Side-chain changes in a minibinder against a DUF2190 family protein

The target is a DUF2190 family protein from Aestuariivirga sp.

Target sequence: MNNFVHEGHFLEVTAPYDVTSGDGLLRGALFGIATSWARQGETVSISTAGVFDLKRETDEHWEVGEPIYWDDAGKRFTREAKGAVMVGVAVSHTRGQDHPWVRGKLIGHAALQESRNDPT

Starting binder sequence: SEEERLLAEARRKARRHARNNPYLEYIRARPLPEGGVLIVYRFKPENLPLGFVLYPDGTIEPKEEVDDEDFRAPADQ

Here is the predicted structure of the unmutated complex.
């Protein structure tokens, strides 16, 4: 039996906070990029799949294959696992100071990291 | 040949990169009919494929989808 409905790359969700197009949106284990403006409590479409240029602090850099985290308290993408959730993986080497973006592929959800048990 | 050279380069780069990145496992590299060499990693935290294409000019671009056979078949030696 074929239980496929559609790709699920775009989903409608209740916005947990005000968003505009291009903002990260975390709701439970669901993470995506808002495709439009919405106030908290309104329905918004998010993209859950694909490769995006994600805003970064220019002192944070990635090698291909390193996780990208979403810091929901600060509403930003980061290298730091503490207090954040894994949402993507870098698909280009990103370093230097010439632009505030990291190119990342979304993993399709927000994930708890094994680093919570890391003895560092 | 250029294809053989590019494949060897892709394998060398991918194996080195996976050794230096604790989140990736190298799975395989193979030439594509349309040109370039497909590189497939496993992204360990989520057990997901991560694909790239190495082109003759040295650029590497992410591949949107990785076929199940490229991800699930036995890895390159």
């Amino acid at each position: 039996m074929n239980n496929f409905v559609h790709e699920g790359h775009f989903l409608e969700v209740t916005a947990p906070y005000d968003v505009t197009s291009g903002d990260g949106l975390l709701r439970g284990a669901l993470f995506g990029i808002a495709t439009s403006w919405a106030r908290q409590g309104e329905t918004v479409s998010i993209s859950t799949a694909g490769v995006f240029d994600l805003k970064r602090e220019t002192d944070e850099h990635w090698e291909v294959g390193e996780p990208i985290y979403w810091d929901d308290a600060g509403k930003r993408f980061t290298r730091e696992a503490k207090g954040a959730v894994m949402v993507g993986v870098a698909v280009s080497h990103t370093r230097g100071q010439d632009h505030p973006w990291v190119r990342g592929k979304l993993i399709g959800h927000a994930a708890l990291q094994e680093s919570r048990n890391d003895p560092t | 040949s250029e294809e053989e050279r590019l494949l060897a380069e892709a394998r060398r780069k991918a194996r080195r990169h996976a050794r230096n990145n604790p989140y990736l496992e190298y799975i395989r590299a193979r030439p594509l009919p349309e040109g370039g060499v497909l590189i497939v990693y496993r992204f360990k935290p989520e057990n997901l494929p991560l694909g790239f294409v190495l082109y003759p000019d040295g650029t590497i671009e992410p591949k949107e989808e990785v076929d199940d056979e490229d991800f699930r078949a036995p890895a390159d030696q």

Every structure and every shift in binding described here comes from a computer model's assessment of the interface, not from measurement.

What happens if the starting binder takes Phe43Tyr + Pro62Gln?

Prediction: The pair is expected to hurt binding badly. Binder Phe43, on the second strand, originally rests against target Pro67, Met86 and Val89, while Pro62, on the fourth, meets target Val91. The variant has no reliable placement. Both changes bring polar groups to nonpolar surfaces, so either could be responsible.

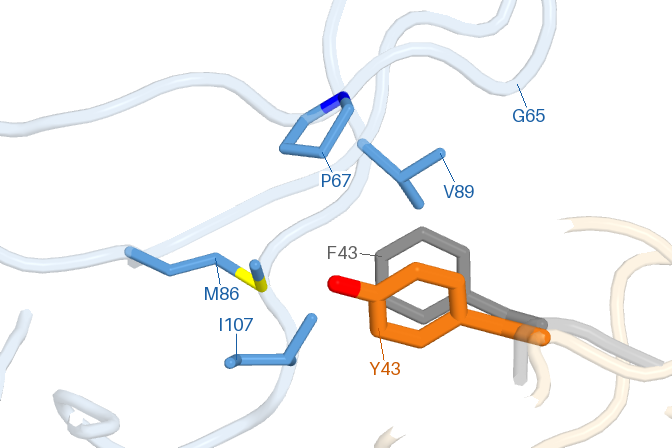
Phe43Tyr is overlaid on the earlier pose, with the old side chain gray, the new one orange, and target residues including Pro67, Met86 and Val89 blue. These views use one predicted model apiece and draw its polar contacts as dashes; the text goes by what most predictions agree on, which may be fewer bonds.

How does the starting design respond to Tyr23Trp + Leu24Asn?

Prediction: The modelled interface deteriorates sharply. Binder Tyr23 lies in a loop against target Pro67, and Leu24, on the first strand, covers target Gly65. With both replaced, no convincing complex forms in the model, and this variant alone cannot separate their effects.

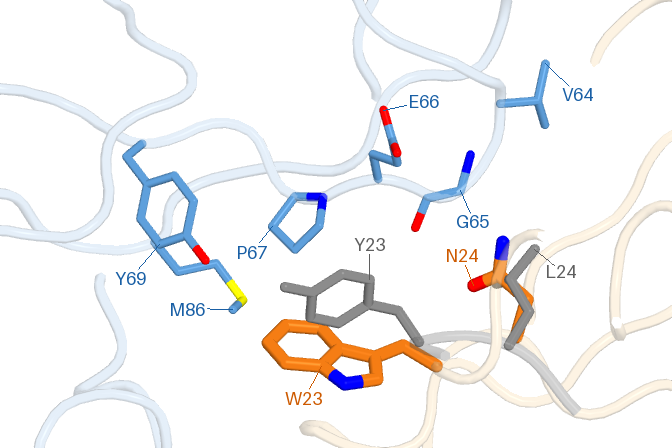
Tyr23Trp + Leu24Asn is overlaid on the earlier pose near target Gly65, Glu66 and Pro67.

What about Tyr23Val alone?

Prediction: This change is computed to be highly unfavorable. The binder's placement becomes uncertain, perhaps because a short, branched valine cannot cover target Pro67 as a flat aromatic ring does.

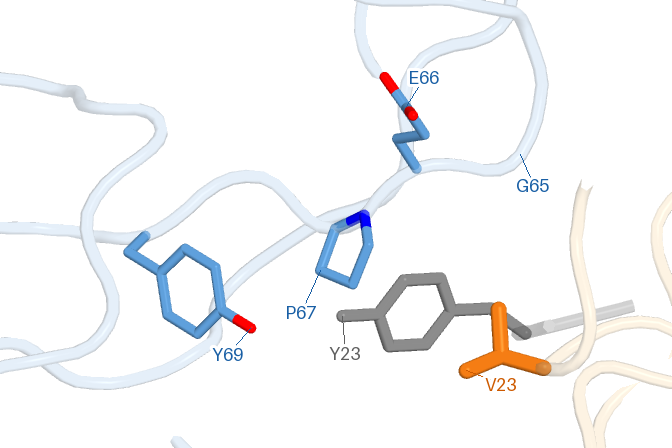
Tyr23Val appears on the earlier pose beside target Glu66 and Pro67.

And Tyr23Trp alone?

Prediction: It is predicted to strengthen binding, and this variant becomes the best design so far. The larger ring keeps target Pro67 and also reaches Glu66 and Pro119, while binder Pro22 gains contact with that same Pro119. A broad aromatic face seems to suit this spot, which points to Leu24Asn as the damaging half of the earlier pair.

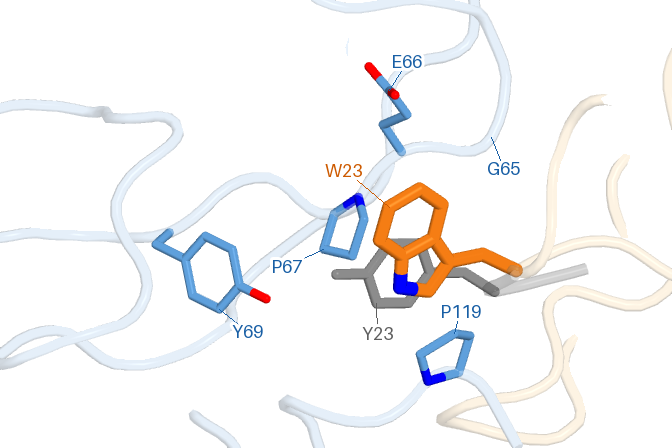
Tyr23Trp is shown with target Glu66, Pro67 and Pro119.

With Trp23 in place, what does Pro45Leu do?

Prediction: The predicted effect is strongly negative. Binder Pro45, in the loop after the second strand, touches target Met86 and makes a backbone hydrogen bond to target Arg116. The leucine variant cannot be placed with confidence. Proline restricts the backbone, so it may be holding this loop in shape.

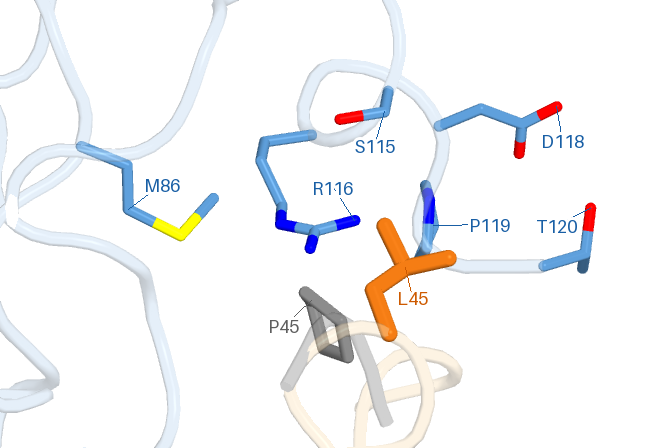
Pro45Leu is laid onto the earlier pose near target Met86 and Arg116.

One residue along, how does Glu46Leu fare?

Prediction: It is predicted to weaken binding. Binder Glu46 lies against target Ile107 and Arg116, forming a salt bridge with that arginine and a hydrogen bond with target His109. Leucine trades these polar links for contact with target Met86 and Gln113, while keeping Ile107. Its shape may fit poorly despite the new contacts.

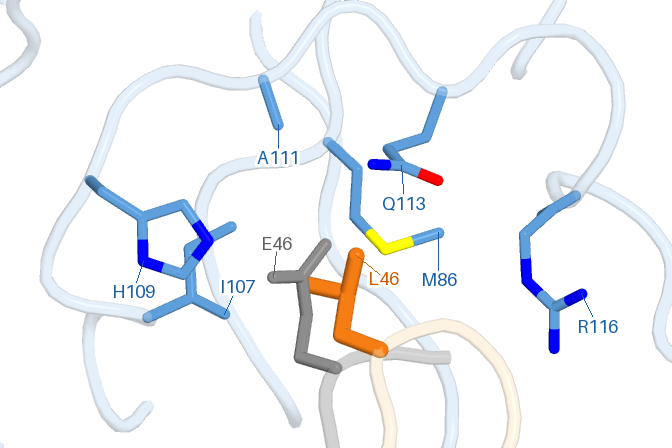
Glu46Leu is shown among target Met86, Ile107, His109, Gln113 and Arg116.

What if the change is Glu46Val?

Prediction: The modelled interface improves, and Val46 is carried forward. Valine touches only target Ile107, but its neighbors gain: binder Phe43 reaches Ile107 too, Leu48 meets target Lys105, and the backbone of binder Pro49 hydrogen-bonds to that lysine. Leucine and valine both give up the salt bridge, so the difference plausibly lies in the smaller side chain letting the loop settle closer.

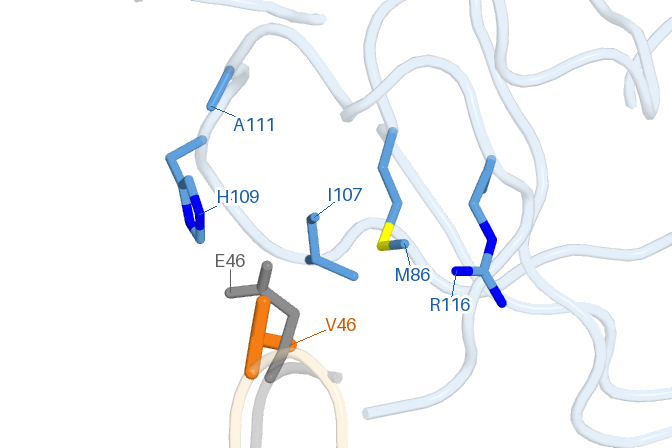
Glu46Val is shown with target Ile107, His109 and Arg116.

What follows from Phe52Tyr, on the binder's third strand?

Prediction: Binding is predicted to weaken greatly. Phe52 sits against target Val64 and Val91, and with tyrosine the model finds no dependable arrangement. The added hydroxyl probably has to shed water without finding a partner between these nonpolar side chains.

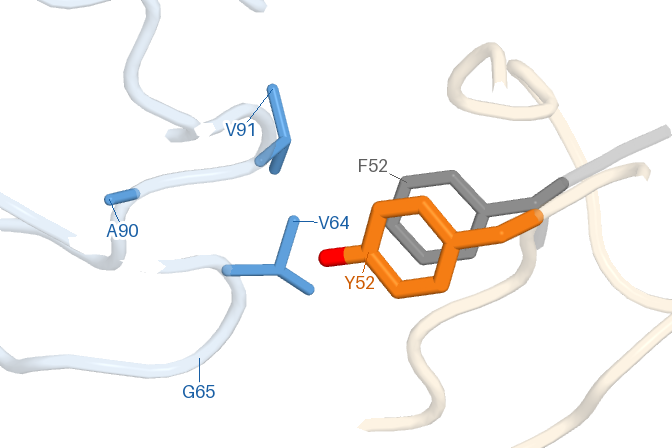
Phe52Tyr is shown beside target Val64 and Val91.

How do Leu48Met + Pro62Val work together?

Prediction: The combination is computed to be favorable, and both changes join the best design so far. On the third strand, binder Met48 keeps leucine's contacts with target Lys105 and Ile107. Binder Val62 retains target Val91 and adds Val51. Elsewhere, binder Asn21 meets target Gly65, and binder Glu64 touches target Val51 and regains a backbone hydrogen bond to Lys105. Valine generally suits a strand better than proline, but neither change is tested alone, so the credit cannot be divided.

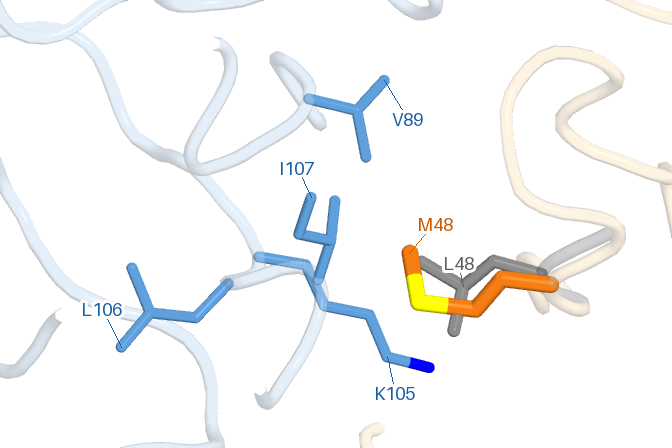
Leu48Met is shown with target Lys105 and Ile107.

What does reversing a binder charge with Glu64Arg bring?

Prediction: A large negative effect is predicted. This loop glutamate leans on target Val51 while its backbone bonds to target Lys105, and the arginine variant has no trustworthy pose. Arginine could make the same backbone bond, so its bulk, or its positive charge near the lysine, is the likelier problem.

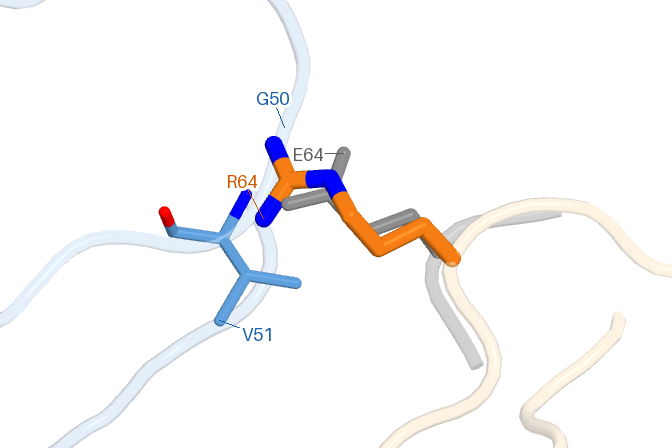
Glu64Arg is overlaid on the earlier pose beside target Gly50 and Val51.

Back on the second strand, what comes of Phe43Leu?

Prediction: The modelled interface deteriorates severely. Leucine still touches target Met86 and Val89 but loses Pro67, and the binder shifts. Binder Met48 and Pro49 lose their links to target Lys105, and binder Glu64 leaves target Val51. The phenyl ring appears to set the position of the whole binder, which nonpolar character alone does not achieve.

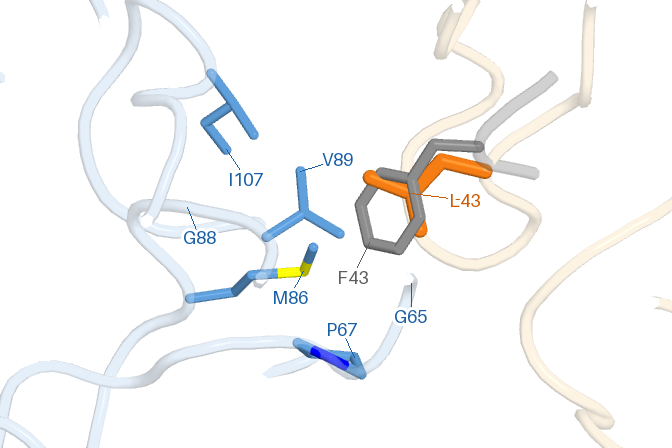
Phe43Leu is shown with target Pro67, Met86 and Val89.

Where does Trp23Leu + Phe43Tyr lead?

Prediction: This pair is computed to be very unfavorable. Binder Trp23 covers target Glu66 and Pro67, and Phe43 spans target Pro67, Met86 and Val89. Once both change, the docking is uncertain. Either the lost ring or the added hydroxyl could be at fault, and although Phe43Tyr now features in two poor variants, neither isolates it.

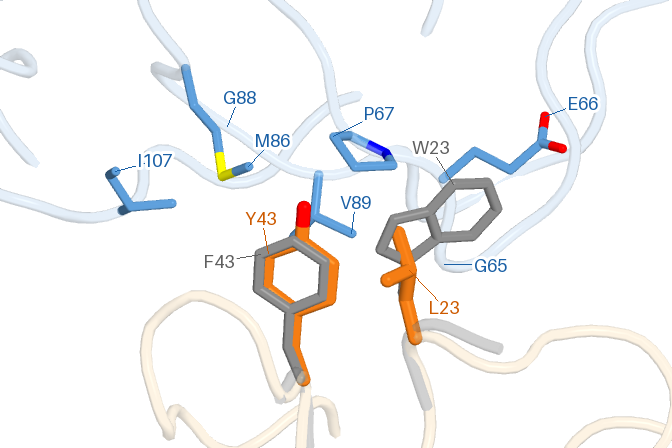
Trp23Leu + Phe43Tyr appears on the earlier pose with target Glu66, Pro67, Met86 and Val89.

What is the result of Phe43Val + Leu50Ala?

Prediction: These changes are expected to hurt considerably. Binder Phe43 and third-strand Leu50 both press on target Val89, and the variant yields no credible complex. Shrinking both probably leaves this nonpolar patch poorly covered, though the share of each is unknown.

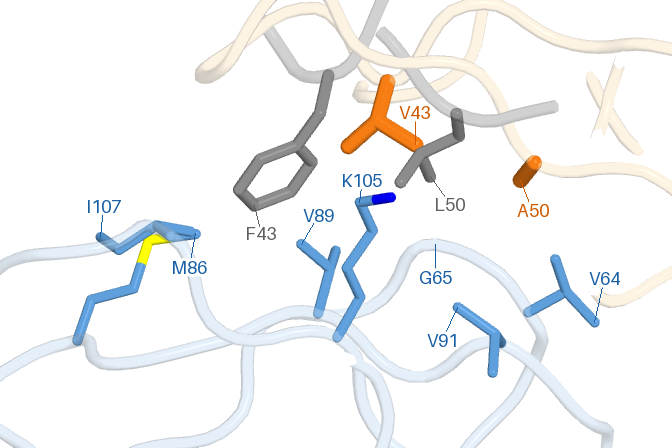
Phe43Val + Leu50Ala is shown near target Met86, Val89 and Val91.

Turning to the binder's first helix, what does His17Phe do?

Prediction: It is predicted to weaken binding substantially. Histidine both touches target Val64 and hydrogen-bonds to its backbone. Phenylalanine preserves the touch but has no polar side-chain atom, which suggests that the hydrogen bond is what matters here.

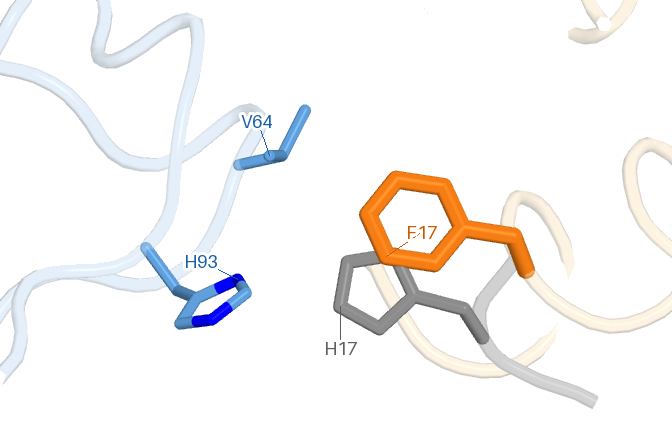
His17Phe is shown with target Val64 and His93.

How does the binder's loop take Pro45Ile?

Prediction: The predicted effect is heavily negative. Proline rests on target Met86, whereas isoleucine, like leucine before it, leaves the pose unresolved. Both replacements are nonpolar, so proline's compact ring and constrained backbone seem to be the important features.

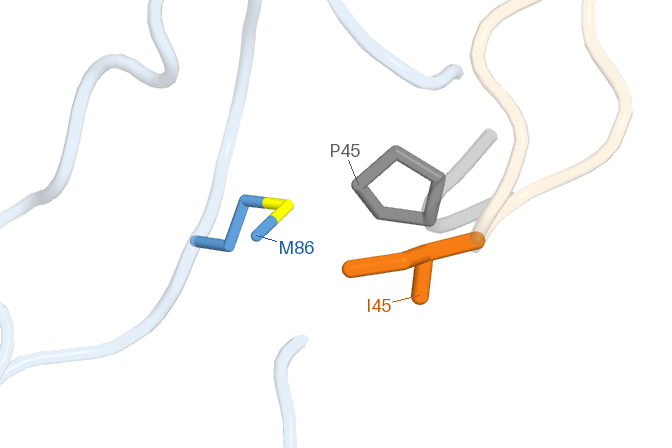
Pro45Ile is laid onto the earlier pose next to target Met86.

What happens with Leu50Phe?

Prediction: The change is computed to be unfavorable and is not kept. Binder Leu50 contacts target Val89, and phenylalanine reaches both Val89 and Val91. The contacts do not explain the loss.

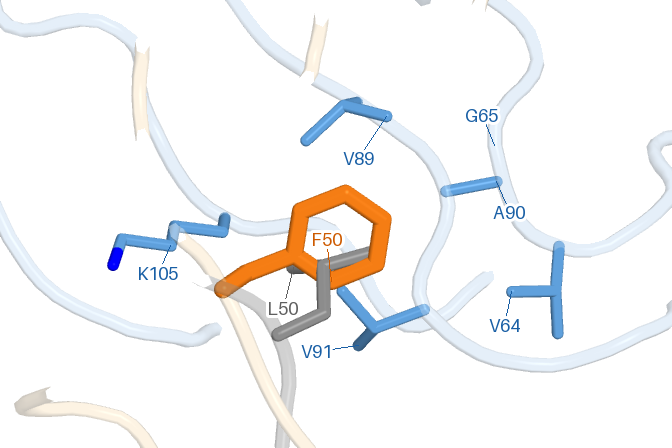
Leu50Phe is shown beside target Val89 and Val91.

The best design overall carries Tyr23Trp + Glu46Val + Leu48Met + Pro62Val. It is predicted to bind far better than the starting design, and its interface is modelled with confidence.

Final binder sequence: SEEERLLAEARRKARRHARNNPWLEYIRARPLPEGGVLIVYRFKPVNMPLGFVLYPDGTIEVKEEVDDEDFRAPADQ

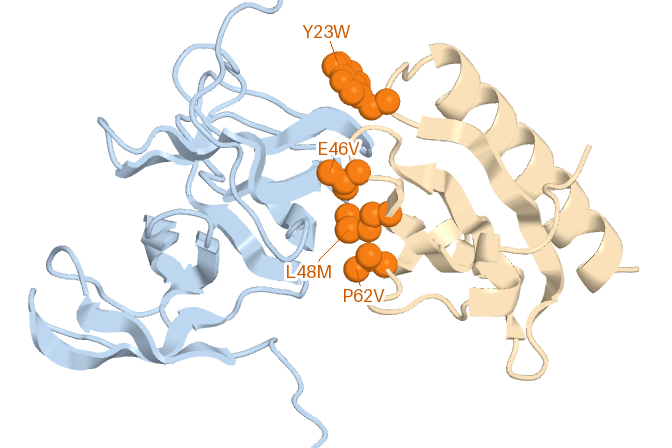
The whole final complex shows the target in pale blue and the binder in pale orange, with side chains that differ from the start as orange spheres.

The predictions favor a binder that covers the target's nonpolar surface with closely fitted side chains. Binder Phe43 spans target Pro67, Met86 and Val89, Leu50 rests on target Val89, and Phe52 meets target Val64 and Val91. Around them, the preferred binder has a broad aromatic ring at 23 over target Glu66 and Pro67, proline at 45, a small valine at 46 against target Ile107, and probably leucine at 24. Met48 and Val62 are favored as a pair. Hydrogen bonds complete the modelled interface, running from binder His17 and Asn21 to the backbone of target Val64, and from the backbones of binder Pro49 and Glu64 to target Lys105.

On the binder, the predictions argue against giving up the rings at 23 and 43, the hydrogen bond at 17 or the proline at 45. They also disfavor a hydroxyl at 52, arginine at 64, and the bulkier nonpolar choices of leucine at 46 and phenylalanine at 50, even though those two reach additional target residues.